# An antibody interface with the Helmi_18680 ACT domain

The target is the ACT domain of UPF0735 ACT domain-containing protein Helmi_18680 from Heliobacterium modesticaldum.

Target sequence: SVSLLLEHHPGILSRVLNTVAAMEGNILTINQSVPEKGLAPVAFVLDRSRMSVDLPRLLAELRQLTGVRSAQLVGS

Starting antibody Fv, numbered sequentially along each chain: VH: QVQLVQSGAEVKKPGASVKVSCKASGYTFTDYIMNWVRQAPGQGLEWMGEIIPNLGDIYYDEKFQGRVTMTRDTSISTAYMELSRLRSDDTAVYYCAREQPLPALSFAYWGQGTTVTVSS VL: DIQMTQSPSFLSASVGDRVTITCRASQSIHSLLAWYQQKPEKAPKRLIYKASTLDSGVPSRFSGSGSGTEFTLTISSLQPEDFATYYCQQGSKYPLTFGQGTKLEIK

All structures and binding outcomes here are computed predictions, and none comes from a laboratory measurement.

## The heavy-chain loops around target M23 and R63

What does heavy L102R do to a CDR-H3 leucine that rests against target T19, A22 and M23?

It is predicted to diminish binding, so the starting design remains the current lead. The arginine leaves that helical patch and only grazes target Q64 and L65. Other heavy-chain residues gain contacts, but these apparently cannot replace a hydrophobic side chain on a largely nonpolar surface.

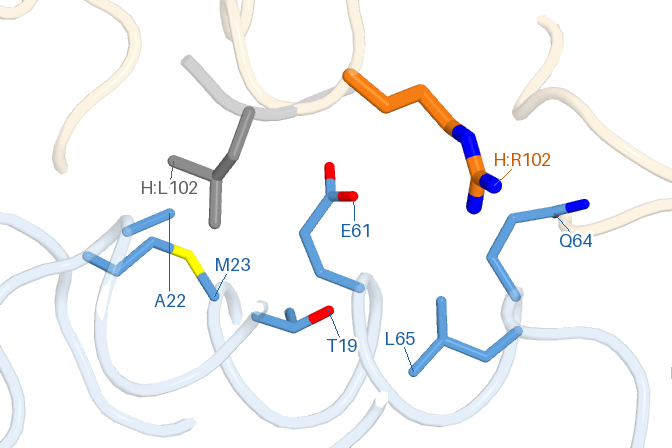
Heavy L102R, with the old side chain gray, the new one orange, and target residues including T19, A22, M23 and Q64 blue. Dashes in these pictures mark polar contacts in a single prediction; the discussion ignores those that don't recur across predictions.

How does heavy E50D/I52L fare in CDR-H2, where E50 skims target R57 and A60, and I52 lies against target A60, R63 and Q64?

Predicted affinity increases, and this mutant becomes the current lead. D50 makes no lasting target contact, while L52 stays against R63 and Q64. Heavy I33, E99 and P101 all gain contacts with target Q64, although heavy D31 and Y59 lose hydrogen bonds. A better fit around Q64 may be responsible, but neither mutation can be credited alone.

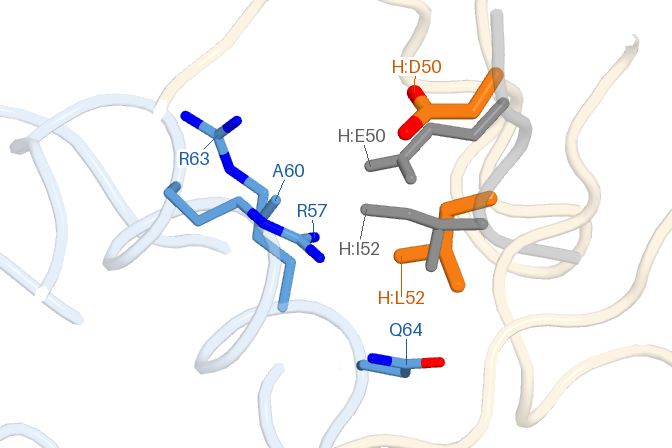
Heavy E50D/I52L beside target R57, A60, R63 and Q64.

Heavy I33 touches target A60 and Q64, with a backbone hydrogen bond to the latter, and heavy L52 meets target R63 and Q64. What follows from heavy I33V/L52Y?

The modelled interaction gets much weaker. V33 retains only its packing against Q64, and Y52 reaches the same partners as leucine. Heavy E99 and P101 also lose their hold on Q64, suggesting that the paired size changes disturb the fit around this glutamine.

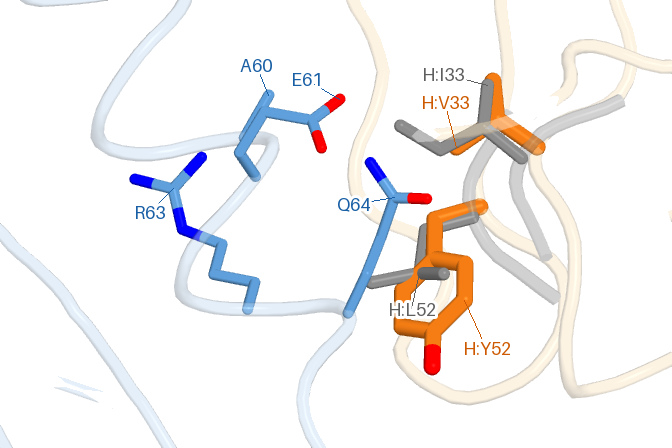
Heavy I33V/L52Y with target A60, E61, R63 and Q64.

What if heavy L52D puts an acid in place of the leucine lying along target R63 and Q64?

The calculation strongly disfavors it. The aspartate scarcely reaches either residue and forms no salt bridge with R63, while heavy I33 loses its contacts with Q64. Position 52 seems to need nonpolar bulk against the carbon stems of these side chains.

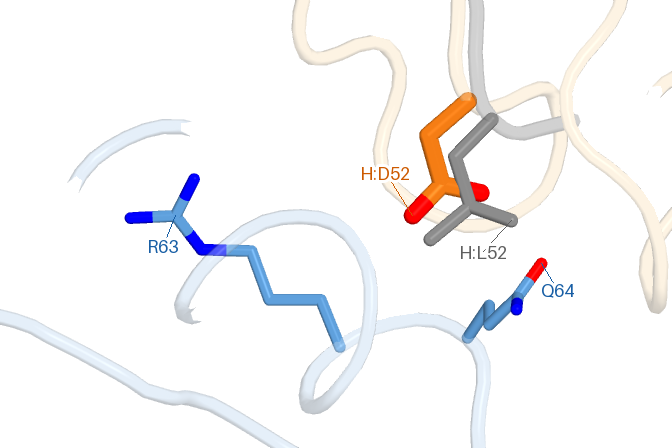
Heavy L52D next to target R63 and Q64.

Heavy D57 forms a salt bridge with target R63. Does lengthening it through D57E matter?

Predicted affinity is about the same, and the current lead stays. Glutamate preserves the salt bridge and also lies against R63, so this site appears to accommodate either length of acid.

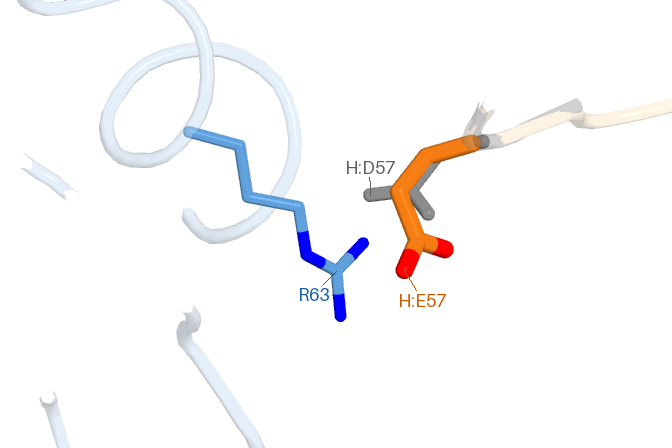
Heavy D57E alongside target R63.

How about heavy D57T, which exchanges the same salt-bridging partner of target R63 for a neutral residue?

This mutation is predicted to boost binding and joins heavy E50D/I52L in the current lead. Threonine rests against R63 without a salt bridge. Packing alone cannot explain the gain, since glutamate also packs there. Possibly, stripping water from an acid at this position costs more than the charge pairing returns.

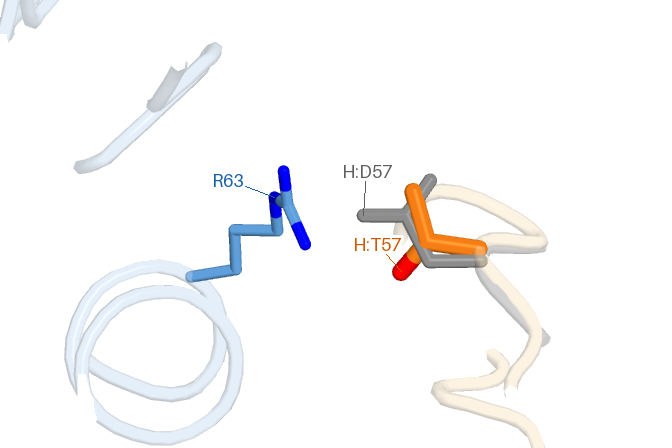
Heavy D57T alongside target R63.

## Both chains around target R57 and Q64

What happens with heavy Y59F/light L96H, given that the tyrosine brushes target P56 and the leucine sits against target R57?

The modelled interaction gets weaker. F59 settles against P56 and H96 hydrogen-bonds to R57, but light G91 loses its backbone hydrogen bond to R57 and heavy I33 leaves target A60. The new contacts may displace more useful ones, though the two mutations' effects cannot be separated.

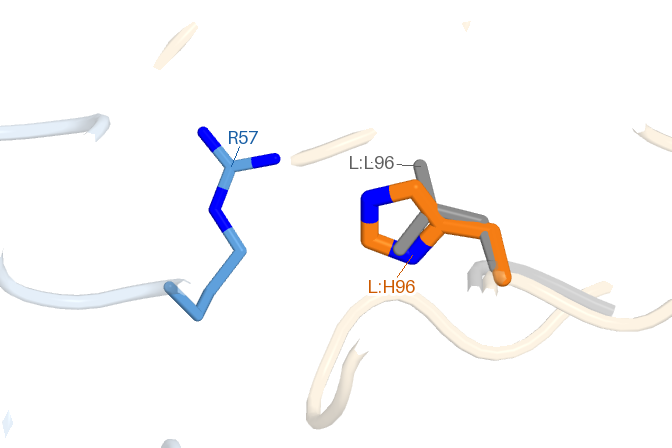
Light L96H beside target R57.

Heavy D31 makes only glancing contact with target Q64 and T66, while heavy P101 leans on Q64. What does heavy D31A/P101D do?

Predicted affinity decreases. A31 remains at the fringe of Q64, and D101 finds no consistent target partner. Losing the proline's packing and its restraint on CDR-H3 is a plausible cause, although the alanine may contribute.

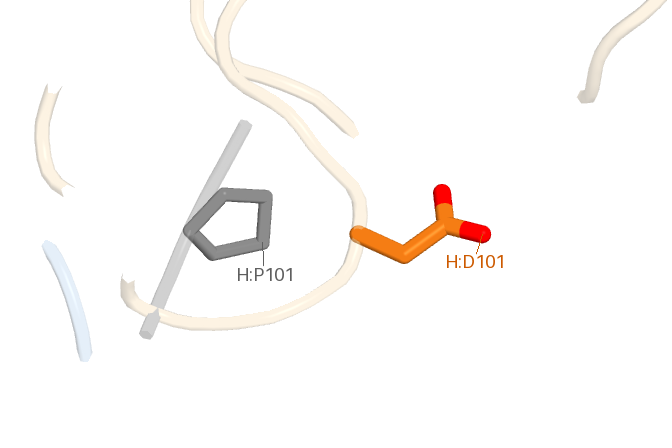
Heavy P101D, with the old binder laid onto the new pose and no target residue near enough to draw.

What comes of heavy I33T/L105D, which changes the isoleucine against target A60 and Q64 and the leucine against target E61?

It is predicted to diminish binding greatly. The antibody cannot be placed reliably on the target, so its new contacts are unknown. Both mutations remove hydrophobic surface, and an aspartate near E61 could add charge repulsion.

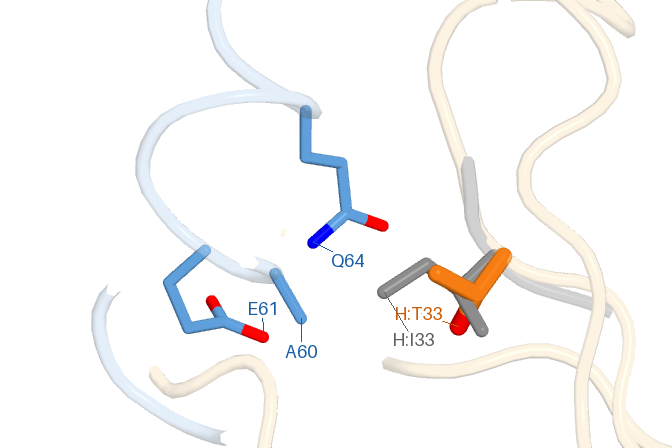
Heavy I33T near target A60, E61 and Q64, with the mutant laid onto the earlier design's pose.

Light Y94 spans target P56, R57 and A60 and makes a backbone hydrogen bond to target D54. How does light Y94P compare?

Predicted affinity decreases sharply, and no dependable arrangement of the complex emerges. Proline lacks both the broad aromatic ring and a backbone amide hydrogen, so it could undermine packing, hydrogen bonding and the shape of CDR-L3 together.

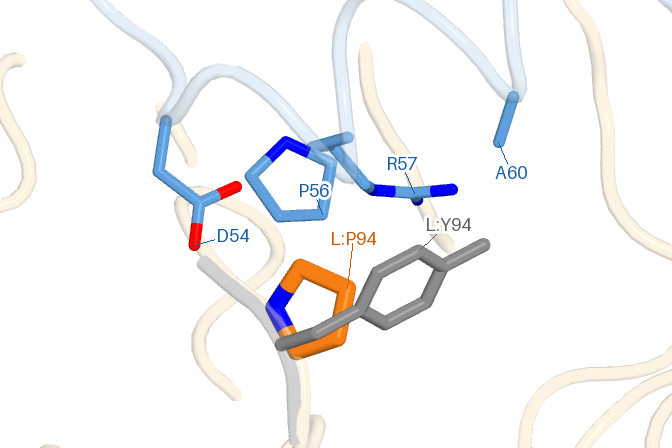
Light Y94P near target D54, P56, R57 and A60, with the mutant laid onto the earlier design's pose.

What is the effect of heavy E99S, when the glutamate salt-bridges target R57, hydrogen-bonds to target Q64 and sits near the like charge of target E61?

The calculation disfavors it. Serine hardly reaches R57, which gains a hydrogen bond from light Y94. The glutamate's polar contacts appear to be worth more than any relief from repulsion by E61.

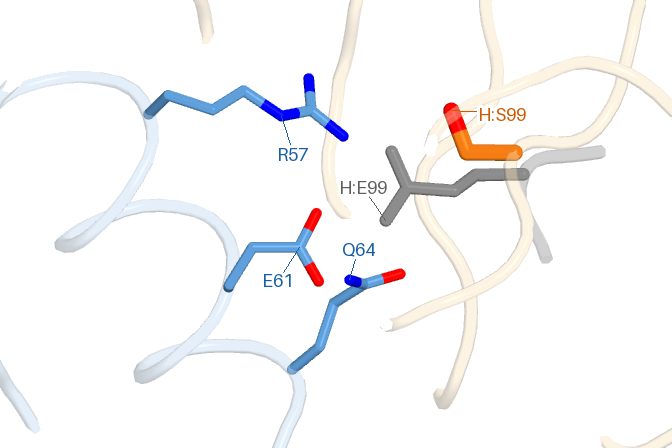
Heavy E99S among target R57, E61 and Q64.

What does heavy I33Y do to the isoleucine's site against target A60 and Q64?

The modelled interaction becomes far weaker. Tyrosine keeps the contact with A60 but gives up both the packing and the backbone hydrogen bond to Q64. Heavy E99 also loses its bond to Q64. The rigid ring is probably too bulky for this arrangement.

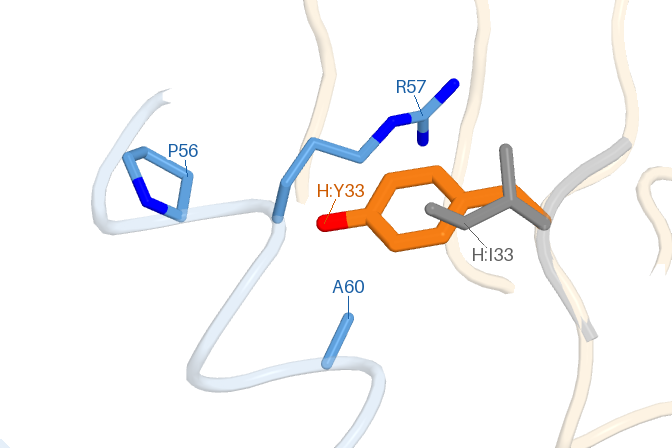
Heavy I33Y near target P56, R57 and A60, with the old binder laid onto the new pose.

Light G91 hydrogen-bonds to target R57 through its backbone. What happens when light G91I adds a side chain?

The mutation is predicted to diminish binding. The backbone bond survives and light Y94 gains a hydrogen bond to R57, but heavy E99 loses its bond to target Q64. The added bulk may shift the neighboring loops around the arginine.

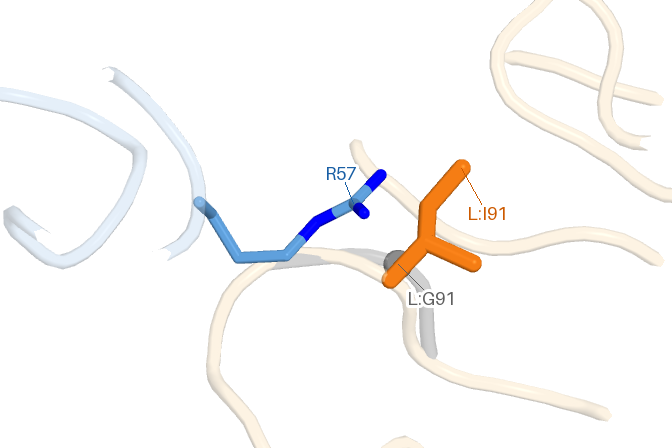
Light G91I next to target R57.

## CDR-H1 beside target Q64 and T66

How does heavy Y32D fare, replacing a tyrosine that lightly brushes target Q64?

It is strongly disfavored by the calculation. The aspartate's contact with Q64 is similarly faint, but heavy L55 loses its packing with target R69, and heavy E99 its bond to Q64. Direct contacts do not explain so large an effect; the ring may support the antibody's own loop structure.

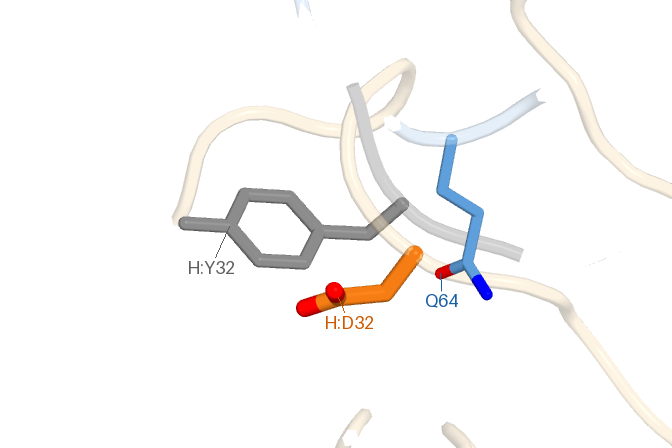
Heavy Y32D beside target Q64.

And heavy D31H, at the neighboring position on the edge of target Q64 and T66?

Predicted binding is essentially unchanged, and the current lead is kept. Histidine is just as peripheral as aspartate, and heavy L102 loses contact with target T19 at no evident cost. This side chain probably contributes little to the interface.

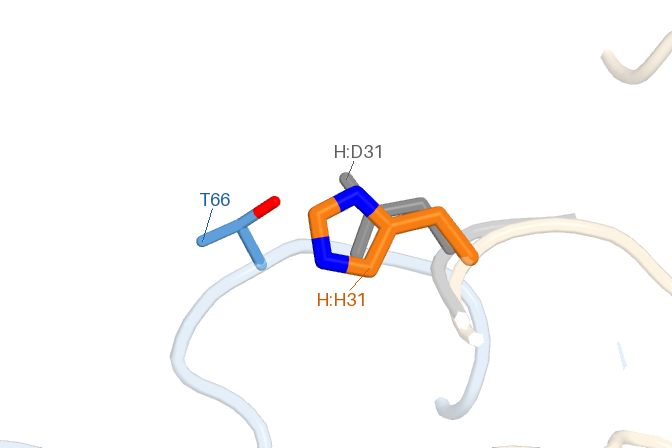
Heavy D31H beside target T66.

## The heavy chain near target E61

Heavy E99 pairs with target R57 and Q64, and heavy L105 rests on target E61. What does heavy E99Q/L105F bring?

Predicted affinity decreases. Q99 hydrogen-bonds to R57 and E61, while F105 spreads across target M23, V53 and E61. Despite this wider coverage, the salt bridge and the bond to Q64 are gone. Their loss would fit the E99S result, though the phenylalanine could also carry a cost.

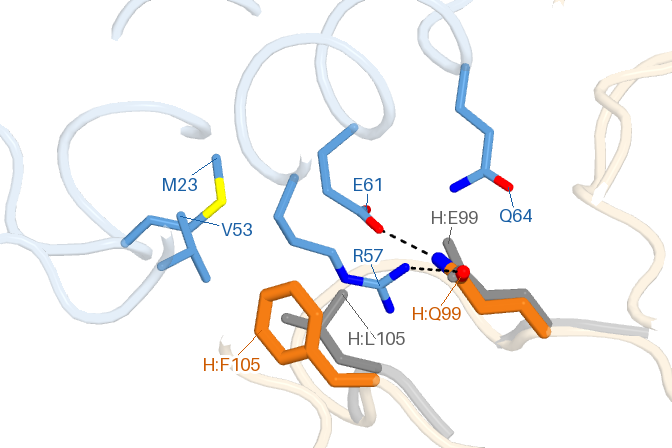
Heavy E99Q/L105F with target M23, V53, R57, E61 and Q64.

What about heavy I33K/light K93N, where the isoleucine meets target A60 and Q64 and the light-chain lysine lies against target D54?

The modelled interaction weakens. K33 trades the isoleucine's contacts for a salt bridge with target E61, close to the positive charge of target R57. N93 stays against D54 and hydrogen-bonds to its backbone. Heavy L55, E99 and L102 lose contacts with target R69, Q64 and T19, respectively, and together the losses may outweigh the new bonds.

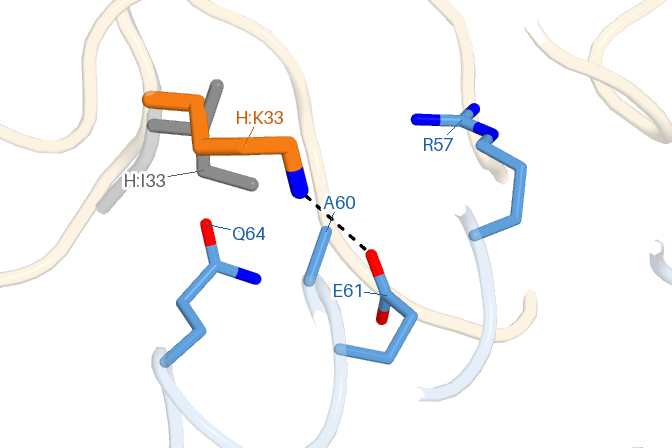
Heavy I33K among target R57, A60, E61 and Q64.

How does heavy I33K/L102I behave, changing that same isoleucine along with the leucine on target T19 and M23?

Predicted affinity holds about level, so the current lead stays. K33 again pairs with target E61 near target R57, but now hydrogen-bonds to target Q64 through both backbone and side chain. I102 covers target A22 and M23 and makes a backbone hydrogen bond to E61. These contacts may offset the repeated losses at heavy L55 and E99, though neither mutation is tested alone.

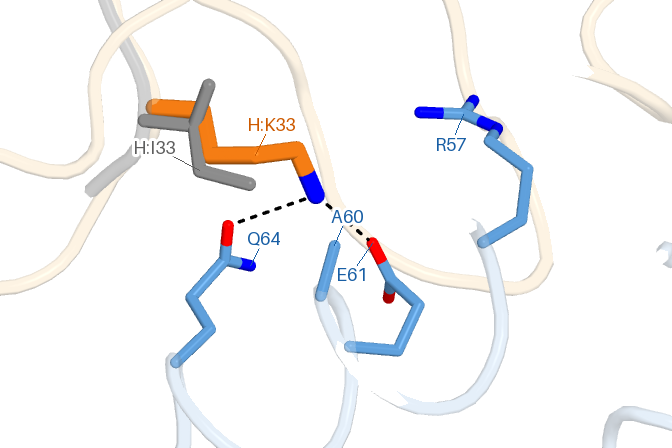
Heavy I33K in the I33K/L102I mutant, with target R57, A60, E61 and Q64.

## The interface as a whole

The best design overall carries heavy E50D/I52L/D57T with an unchanged light chain. Its interface is confidently modelled, and its predicted binding is stronger than that of the starting antibody.

Final sequence: VH: QVQLVQSGAEVKKPGASVKVSCKASGYTFTDYIMNWVRQAPGQGLEWMGDILPNLGTIYYDEKFQGRVTMTRDTSISTAYMELSRLRSDDTAVYYCAREQPLPALSFAYWGQGTTVTVSS VL: DIQMTQSPSFLSASVGDRVTITCRASQSIHSLLAWYQQKPEKAPKRLIYKASTLDSGVPSRFSGSGSGTEFTLTISSLQPEDFATYYCQQGSKYPLTFGQGTKLEIK

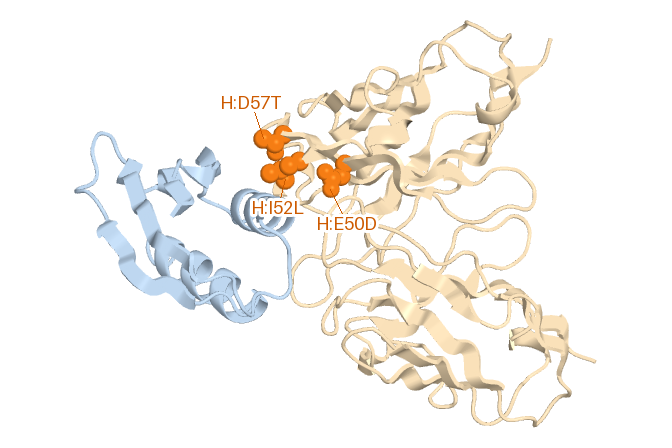
The final complex, with the target pale blue, the binder pale orange and side chains that differ from the start as orange spheres.

The predictions favor a binder that fits closely around the target helix from P56 to Q64. On the heavy chain, they support isoleucine at 33, leucine at 52 and proline at 101 around target Q64, with neutral threonine at 57 against target R63. They also favor glutamate at heavy 99 to join target R57 and Q64, an aliphatic residue at heavy 102 on target M23, and keeping heavy Y32 and L105. On the light chain, they favor glycine at 91 beside target R57 and tyrosine at 94 across target P56, R57 and A60.

The calculations argue against aspartate at heavy 32 or 52, tyrosine at heavy 33, arginine at heavy 102, bulk at light 91 and proline at light 94. Added salt bridges or hydrogen bonds do not reliably raise predicted affinity, especially when they come at the expense of the fit around target Q64.